# Minibinder variants against a bacterial D-aminoacyl-tRNA deacylase

A tryptophan, with its broad ring projecting from a strand near the end of the chain, was the most distinctive residue of this site on bacterial D-aminoacyl-tRNA deacylase. The rest of the site combined strands, loops and short helical stretches. All structures and outcomes described here were computed by a structure prediction model rather than measured, and real binding may differ.

Target sequence: MVALVQRVSEAAVEIDGAPVGAIEHGLLILLGVHEDDTRTESAWCAEKCARLRVFPDADGKMDESLLDTGGDALVVPQFTLYGDTSVGNRPSFTEAAPPDRADRLYEHFVRELEGHLGQDVPTGEFGAMMDVRLTNDGPVTLWVERRADE

Starting binder, 89 residues: MDMFVLKTRETNTIRLNPMVFAIEQRVPDNPEKYKELKEYVREVDTKDFAVSMGVEDGELVFNIEVVRFIPDGILKAVLIADKLASIAS

Backbone model:
């Protein structure tokens, strides 16, 4: 499972020009589900995102998490994070989970994250064309990945 | 870290679905930076990324489209957007 994390002062998801989820200060999380992912990788990534120390403390040091600041998270499904077109002219998604399973693990990630934060986590819509508006705060961009042990 | 991006005028729109990843980035116009911006756009406008710049309503507008999905390609597109904003500041 991979989470592409961006620190934002605001973010919102629109579908067909209509807002479906929004946050103020917090993290925008683009989530990709791997074919080998289980609820274990999902839970690990959610806890990691909640505990990332990427917010400034009183001294300006990046030493506070979403849990410490009470900031929000906006989670958007992006399974093309495992997309590869470098081999031939056809996109390869062999590492991405099948759609139904990806959607279930995406929902599990959101529920785990809500459990850590103690608040609702706005989401995009799996499989929809989405416009995600954001204002970067930093920039702070992180790649959080957990693979199943084999 | 707080220098450029903490200016409230940097906004991005990420358009995405299963097969699309594109960023529209808007920053305050800065004509003094046009030469450096155009040079960087030429460097990153490749077979993998379609990158362009324009001016609209007193704003610099950058478009970064992932044309070919490569390993870390989405991360690279985000970092291109971050770099453009940094140069424009």
């Amino acid at each position: 499972m991979v989470a592409l994390v961006q620190r934002v002062s605001e973010a919102a998801v629109e579908i067909d020009g209509a807002p479906v989820g929004a946050i103020e200060h917090g993290l925008l999380i683009l989530l990709g589900v791997h074919e080998d992912d289980t609820r274990t990788e999902s839970a690990w990534c959610a806890e990691k995102c909640a505990r990332l120390r990427v917010f400034p403390d009183a001294d300006g040091k990046m030493d506070e998490s979403l849990l410490d600041t009470g900031g929000d998270a906006l989670v958007v499904p992006q399974f093309t994070l495992y997309g590869d077109t470098s081999v031939g002219n056809r996109p390869s998604f062999t590492e991405a989970a099948p759609p139904d399973r990806a959607d279930r693990l995406y929902e599990h990630f959101v529920r785990e994250l809500e459990g850590h934060l103690g608040q609702d986590v706005p989401t995009g819509e799996f499989g929809a064309m989405m416009d995600v508006r954001l204002t970067n705060d930093g920039p702070v961009t992180l790649w959080v990945e957990r693979r199943a042990d084999e | 870290m707080d220098m450029f991006v903490l200016k409230t005028r940097e906004t991005n729109t990420i358009r995405l679905n299963p097969m699309v990843f594109a960023i529209e980035q808007r920053v305050p116009d800065n004509p003094e930076k046009y030469k450096e911006l155009k040079e960087y756009v030429r460097e990153v406008d490749t077979k993998d990324f379609a990158v362009s710049m324009g001016v609209e309503d007193g704003e610099l507008v950058f478009n970064i489209e992932v044309v070919r999905f490569i390993p870390d390609g989405i991360l690279k597109a985000v970092l291109i957007a971050d770099k453009l904003a940094s140069i424009a500041s």

The binder's second strand ran along the target, with Asn12, Ile14 and Leu16 pairing through their backbones with target Leu134, Val132 and Met130. From the binder's second helix, Leu75 rested against target Trp143. Each design below was made from, and compared with, the best sequence up to that point, called the template.

## Design 1: N12L

With N12L applied, predicted binding to the target was enhanced. Binder Asn12, in the second strand, had paired with the backbone of target Leu134 and lain against that residue. Leucine did both as well, and binder Thr11 gained contact with target Thr135. A nonpolar side chain was probably a better neighbor for the target's leucine than an amide, which is costly to remove from water. The edit entered the template.

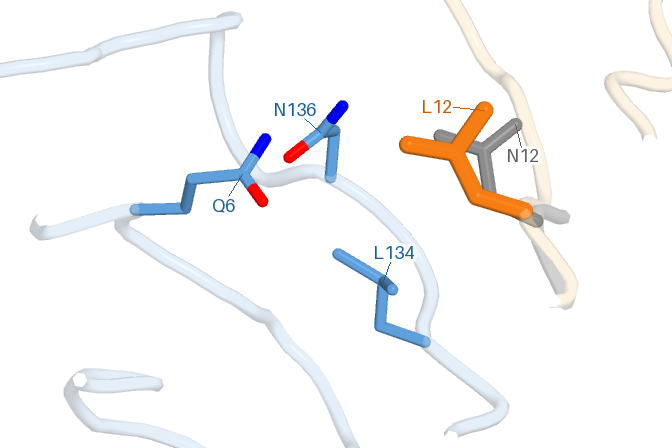
N12L is shown with the old side chain in gray, the new one in orange, and target Gln6, Leu134 and Asn136 in blue. Here and below, any dashes link polar atoms that lie close in one sampled model; the text follows the consensus of the predictions, so the two can differ.

## Design 2: T8G

T8G seemed to enhance predicted affinity greatly. Binder Thr8, in the loop between the first two strands, had only grazed target Gly138, and glycine made no lasting contact in this design. Elsewhere, binder Val78 met target Gln6, while binder Arg15 lost its salt bridge to target Asp131. These contacts did not explain so large a gain, though glycine may have allowed a turn that threonine strained. The edit was carried forward.

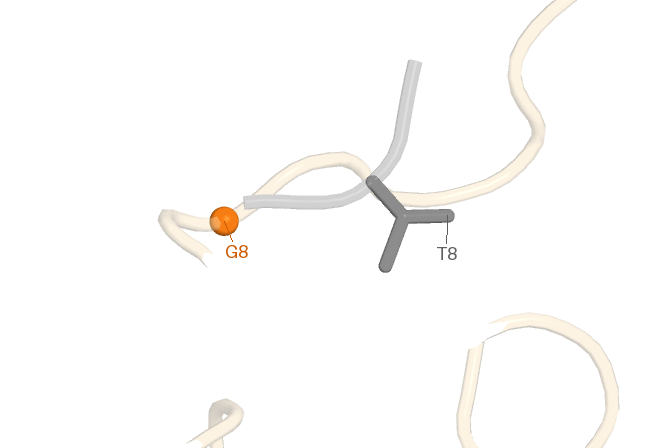
T8G is shown with the old binder laid onto the new pose and no target residue near enough to draw.

## Design 3: T11M

When placed in the template, T11M appeared strongly unfavorable to modelled binding. Threonine and methionine at this second-strand position both made only glancing contact with target Leu134 and Thr135. The variant even added contacts, from binder Met1 to target Leu52 and Leu142 and from binder Leu6 to target Pro139, so the interface offered no clear cause. One possibility was that threonine, being beta-branched, supported the strand better. The template kept Thr11.

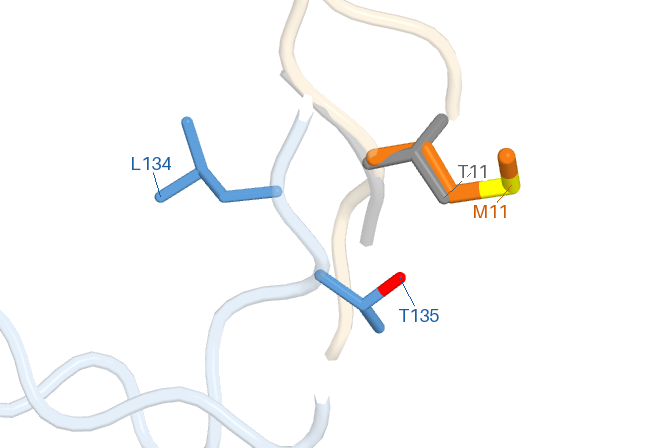
T11M is shown beside target Leu134 and Thr135.

## Design 4: I70Y

With I70Y in place, computed binding fell sharply. Binder Ile70 had sat in a loop at the fringe of target Gly83, Asp84 and Ser86. Tyrosine settled against Ser86, and the binder's first three residues gained contacts along target Leu142 to Val144. However, binder Asn17 lost a backbone hydrogen bond to target Gln78, and binder Val78 left target Leu4 and Gln6. Fitting the larger ring may have disturbed the seating elsewhere. The edit was dropped.

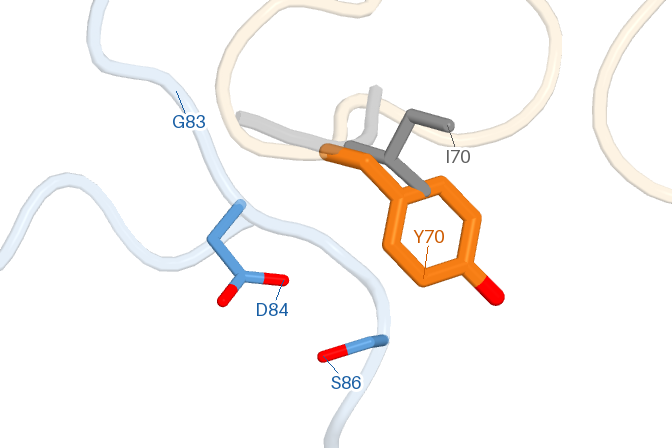
I70Y is shown with target Gly83, Asp84 and Ser86.

## Design 5: E10S

For E10S, predicted affinity went up by a wide margin. Binder Glu10, early in the second strand, had leaned on target Asn136 and hydrogen-bonded to it, in addition to their backbone pairing. Serine gave up the packing but kept the bonds and added a backbone hydrogen bond to the same residue. A short hydroxyl side chain plausibly suited this close polar fit better than a long, charged one. Binder Met1 also gained target Leu52, Leu142 and Val144, while binder Val78 lost target Leu4. E10S joined N12L and T8G in the template.

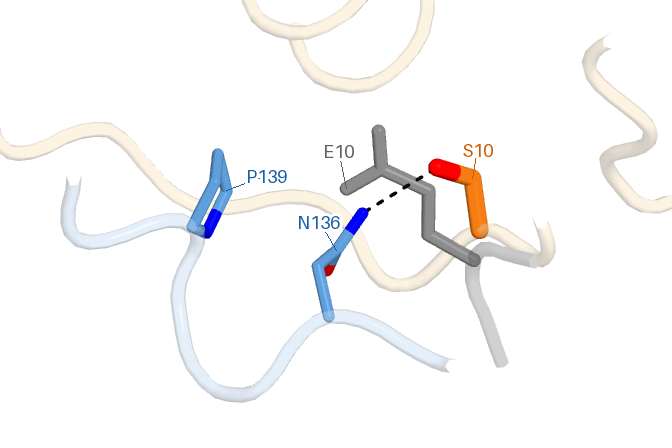
E10S is shown with target Asn136 and Pro139.

## Design 6: N17K

With N17K applied, binding was predicted to be reduced. At the far end of the second strand, lysine lay against target Met129 just as asparagine had. The losses fell on its neighbors: binder Leu16, Pro18 and Val20 parted from target Val76, Gly127 and Met129, respectively. The compact asparagine may have suited the passage from strand to loop better than a long side chain. Asn17 stayed.

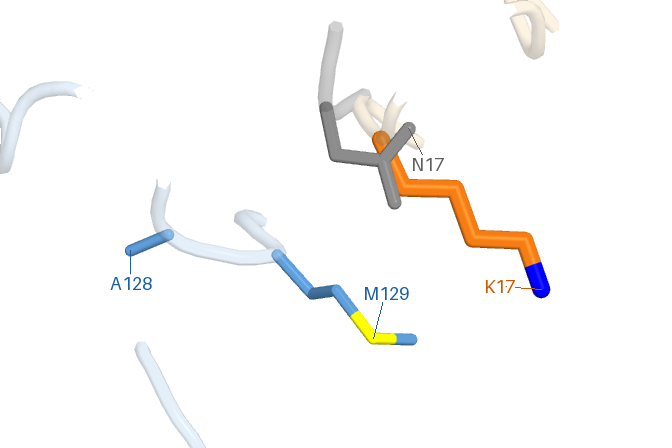
N17K is shown next to target Ala128 and Met129.

## Design 7: D2E

D2E seemed to leave modelled affinity essentially intact. Binder Asp2, in the first strand, had formed a backbone hydrogen bond with target Trp143, and glutamate preserved it. A bond between main chains would be expected to tolerate a slightly longer side chain of the same charge. The template was unchanged.

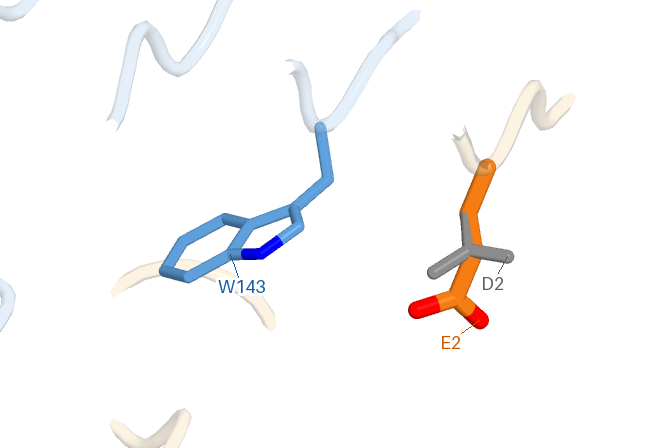
D2E is shown with target Trp143.

## Design 8: F4K

Introduced into the template, F4K was predicted to be highly unfavorable to binding. Binder Phe4, in the first strand, had both paired with the backbone of target Thr141 and pressed against that residue. Lysine held no consistent contact, and binder Met1 came away from target Leu52, Leu142 and Val144. The ring probably helped hold this strand down in a way that a flexible, charged side chain could not. The edit was not kept.

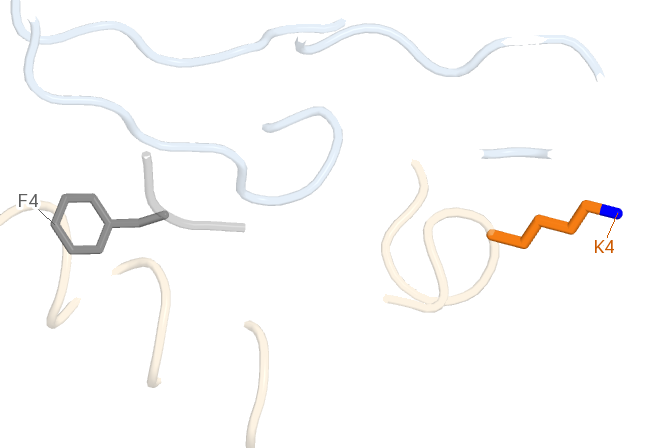
F4K is shown with the old binder laid onto the new pose and no target residue within drawing distance.

## Design 9: L16N

With L16N in place, predicted binding fell steeply. Binder Leu16, in the second strand, had nestled against target Val76 and Met130 while pairing with the latter's backbone. Asparagine instead contacted target Phe79 and hydrogen-bonded to its backbone, and the binder moved on the target.

Binder Gly8 now paired with target Asn136 and binder Ser10 with target Leu134, suggesting a slipped strand register. Binder Val5 gained target Pro139, but binder Met1 lost target Leu52 and Val144, and binder Asp2 lost its bond to target Trp143. The leucine's hydrophobic fit had probably helped keep the strands aligned, and the template retained it.

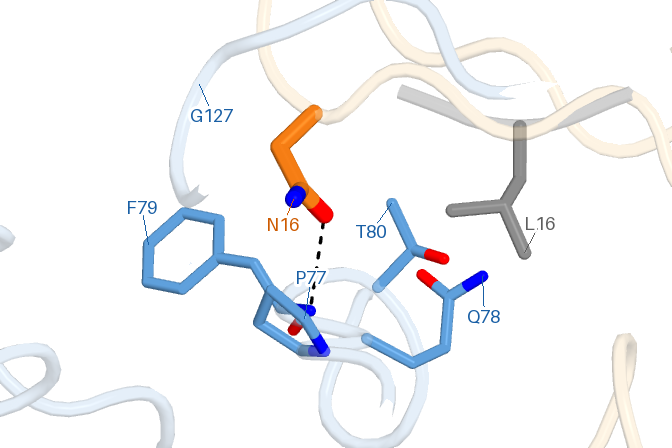
L16N is shown with the old binder laid onto the new pose, among target Pro77, Gln78, Phe79, Thr80 and Gly127.

## Design 10: V55I

For V55I, computed affinity came out about level. Neither valine nor isoleucine at this position in the binder's fourth strand engaged the target. Exchanging similar branched side chains outside the interface presumably changed little. The template kept Val55.

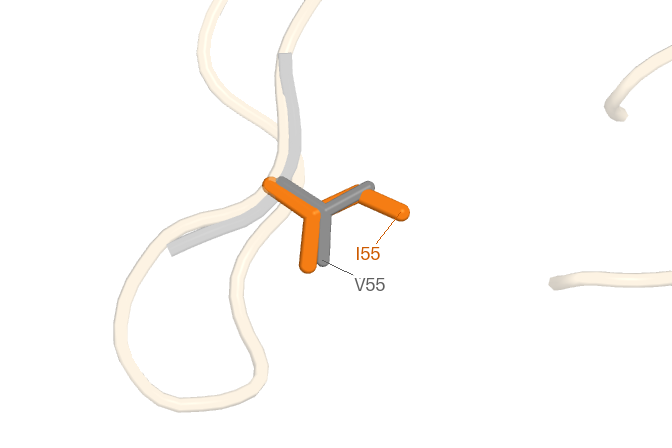
V55I is shown with no target residue close enough to draw.

## Design 11: N17Y

With N17Y applied, expected binding was greatly reduced. Tyrosine retained asparagine's contact with target Met129 and added a hydrogen bond to target Asp131. Further away, binder Val5 left target Val140, and binder Leu6 and Gly8 lost their backbone bonds to target Pro139 and Gly138. Together with N17K, this suggested that larger side chains at this strand end unsettled other contacts, at a cost that a new local bond did not repay. Asn17 again stayed.

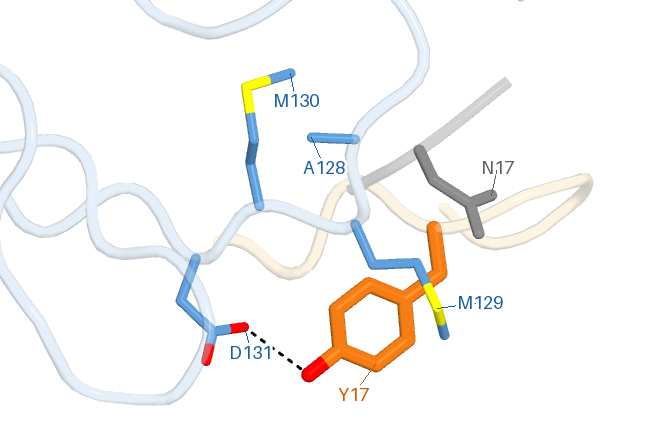
N17Y is shown with target Ala128, Met129, Met130 and Asp131.

## Design 12: D2T

D2T seemed to leave predicted affinity much as it was. Threonine maintained the first strand's backbone bond to target Trp143, as aspartate and glutamate had. Negative charge therefore appeared unnecessary at this position. The edit was not carried forward.

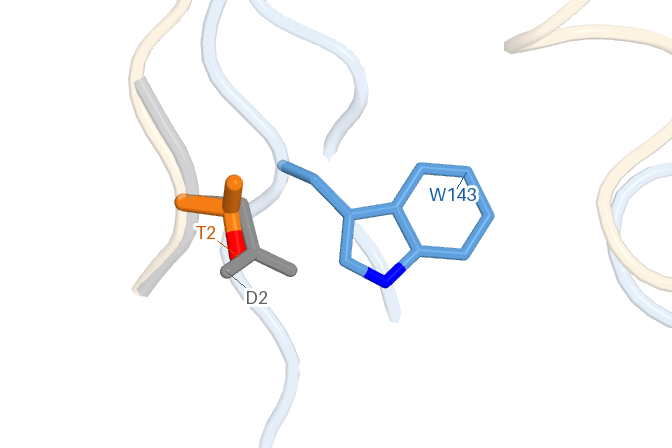
D2T is shown beside target Trp143.

## Design 13: F4Q

When placed in the template, F4Q appeared unfavorable to computed binding. Glutamine kept the first strand's backbone bond to target Thr141 but lacked the ring's packing there. Binder Met19 also lost target Phe93. These losses came with a new backbone hydrogen bond from binder Val20 to target Gln78 and new contacts from binder Arg68 and Val78 to target Ser86 and Leu4.

Both polar replacements thus pointed to the value of the phenyl ring, and the surviving backbone bond may explain why glutamine cost less than lysine. The template kept Phe4.

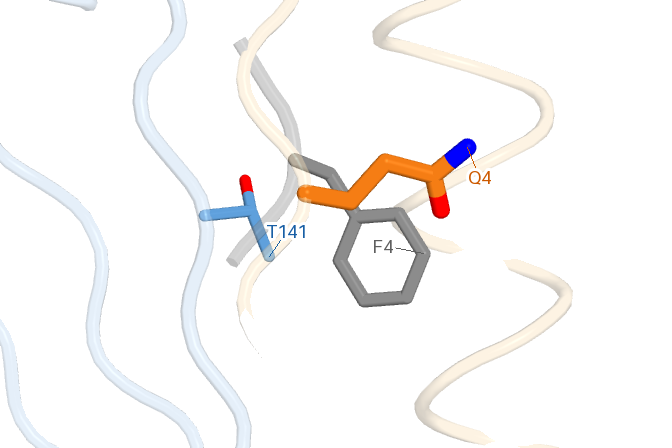
F4Q is shown with target Thr141.

## Design 14: F21Q

With F21Q in place, modelled binding fell heavily. Binder Phe21, in the third strand, had rested on target Leu30. The variant could not be placed reliably on the target, so its contacts could not be read. A polar amide probably failed to replace the ring's hydrophobic contact, although an effect on the binder's own fold was also possible. The edit was dropped.

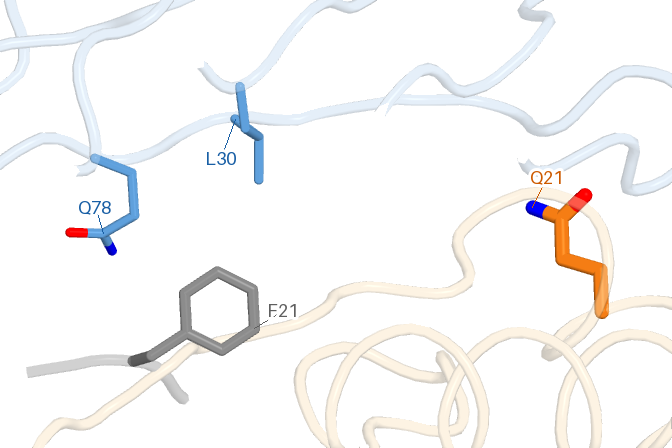
F21Q is shown with the variant laid onto the earlier design's pose, near target Leu30 and Gln78.

## Design 15: L6F

For L6F, predicted affinity was roughly flat. In the loop after the binder's first strand, leucine and phenylalanine each lay against target Pro139 and bonded to its backbone. Either nonpolar side chain apparently covered the proline adequately. Leu6 remained in the template.

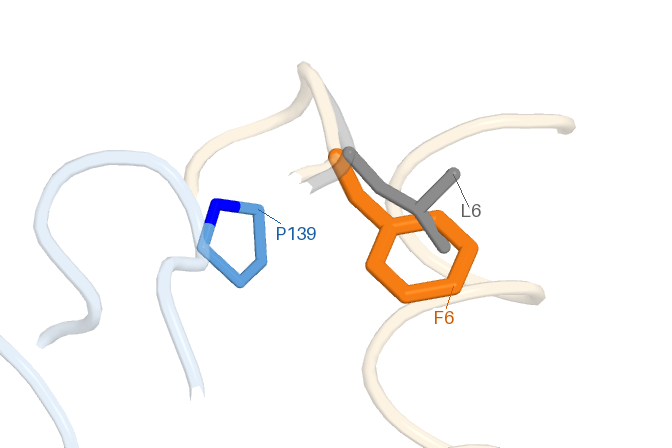
L6F is shown with target Pro139.

## Design 16: K7E

With K7E applied, binding was predicted to be maintained. Binder Lys7, in the same loop, had only skimmed target Gly138 and Pro139, and glutamate did likewise. Neither of these neighbors was charged, which may be why reversing the charge mattered so little. The template kept Lys7.

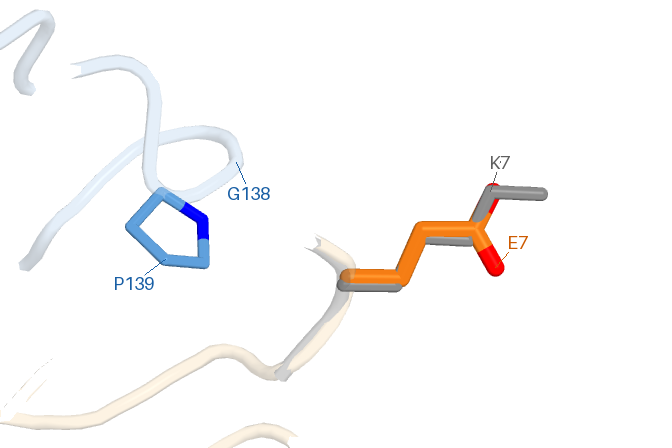
K7E is shown near target Gly138 and Pro139.

## The binder with T8G, E10S and N12L

The best overall was Design 5, which combined T8G, E10S and N12L. It was predicted to bind far better than the starting binder, and its interface was modelled with confidence.

Final sequence: MDMFVLKGRSTLTIRLNPMVFAIEQRVPDNPEKYKELKEYVREVDTKDFAVSMGVEDGELVFNIEVVRFIPDGILKAVLIADKLASIAS

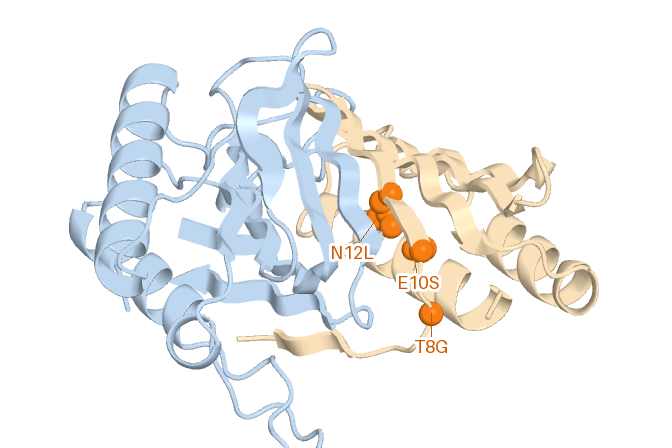
The whole final complex is shown with the target in pale blue, the binder in pale orange, and the side chains that differ from the start as orange spheres.

The predictions favored a binder that followed the target's backbone from Met130 to Trp143. Binder positions 10, 12, 14 and 16 paired with target Asn136, Leu134, Val132 and Met130. In the final complex, binder positions 2, 4, 6 and 8 continued the pairing with target Trp143, Thr141, Pro139 and Gly138. Binder Phe69 on target Thr80 and Thr85, and the helix bearing Ile74, Leu75 and Asp82, widened the interface, but their preferences were not tested.

Among side chains, the predictions favored hydrophobic residues at binder positions 4, 12, 16 and 21: phenylalanine against target Thr141, leucine against Leu134, leucine against Val76 and Met130, and phenylalanine against Leu30. Compact residues did best around the ends of the binder's second strand, namely glycine at 8, serine at 10, threonine at 11 and asparagine at 17. Binder positions 2, 6, 7 and 55 tolerated the edits tried.

The predictions argued against polar residues at binder positions 4, 16 and 21, and against the larger side chains tried at 11, 17 and 70. At 17 and 70, tyrosine gained a local contact while others were lost, so the favored designs were those that kept the interface seated as a whole.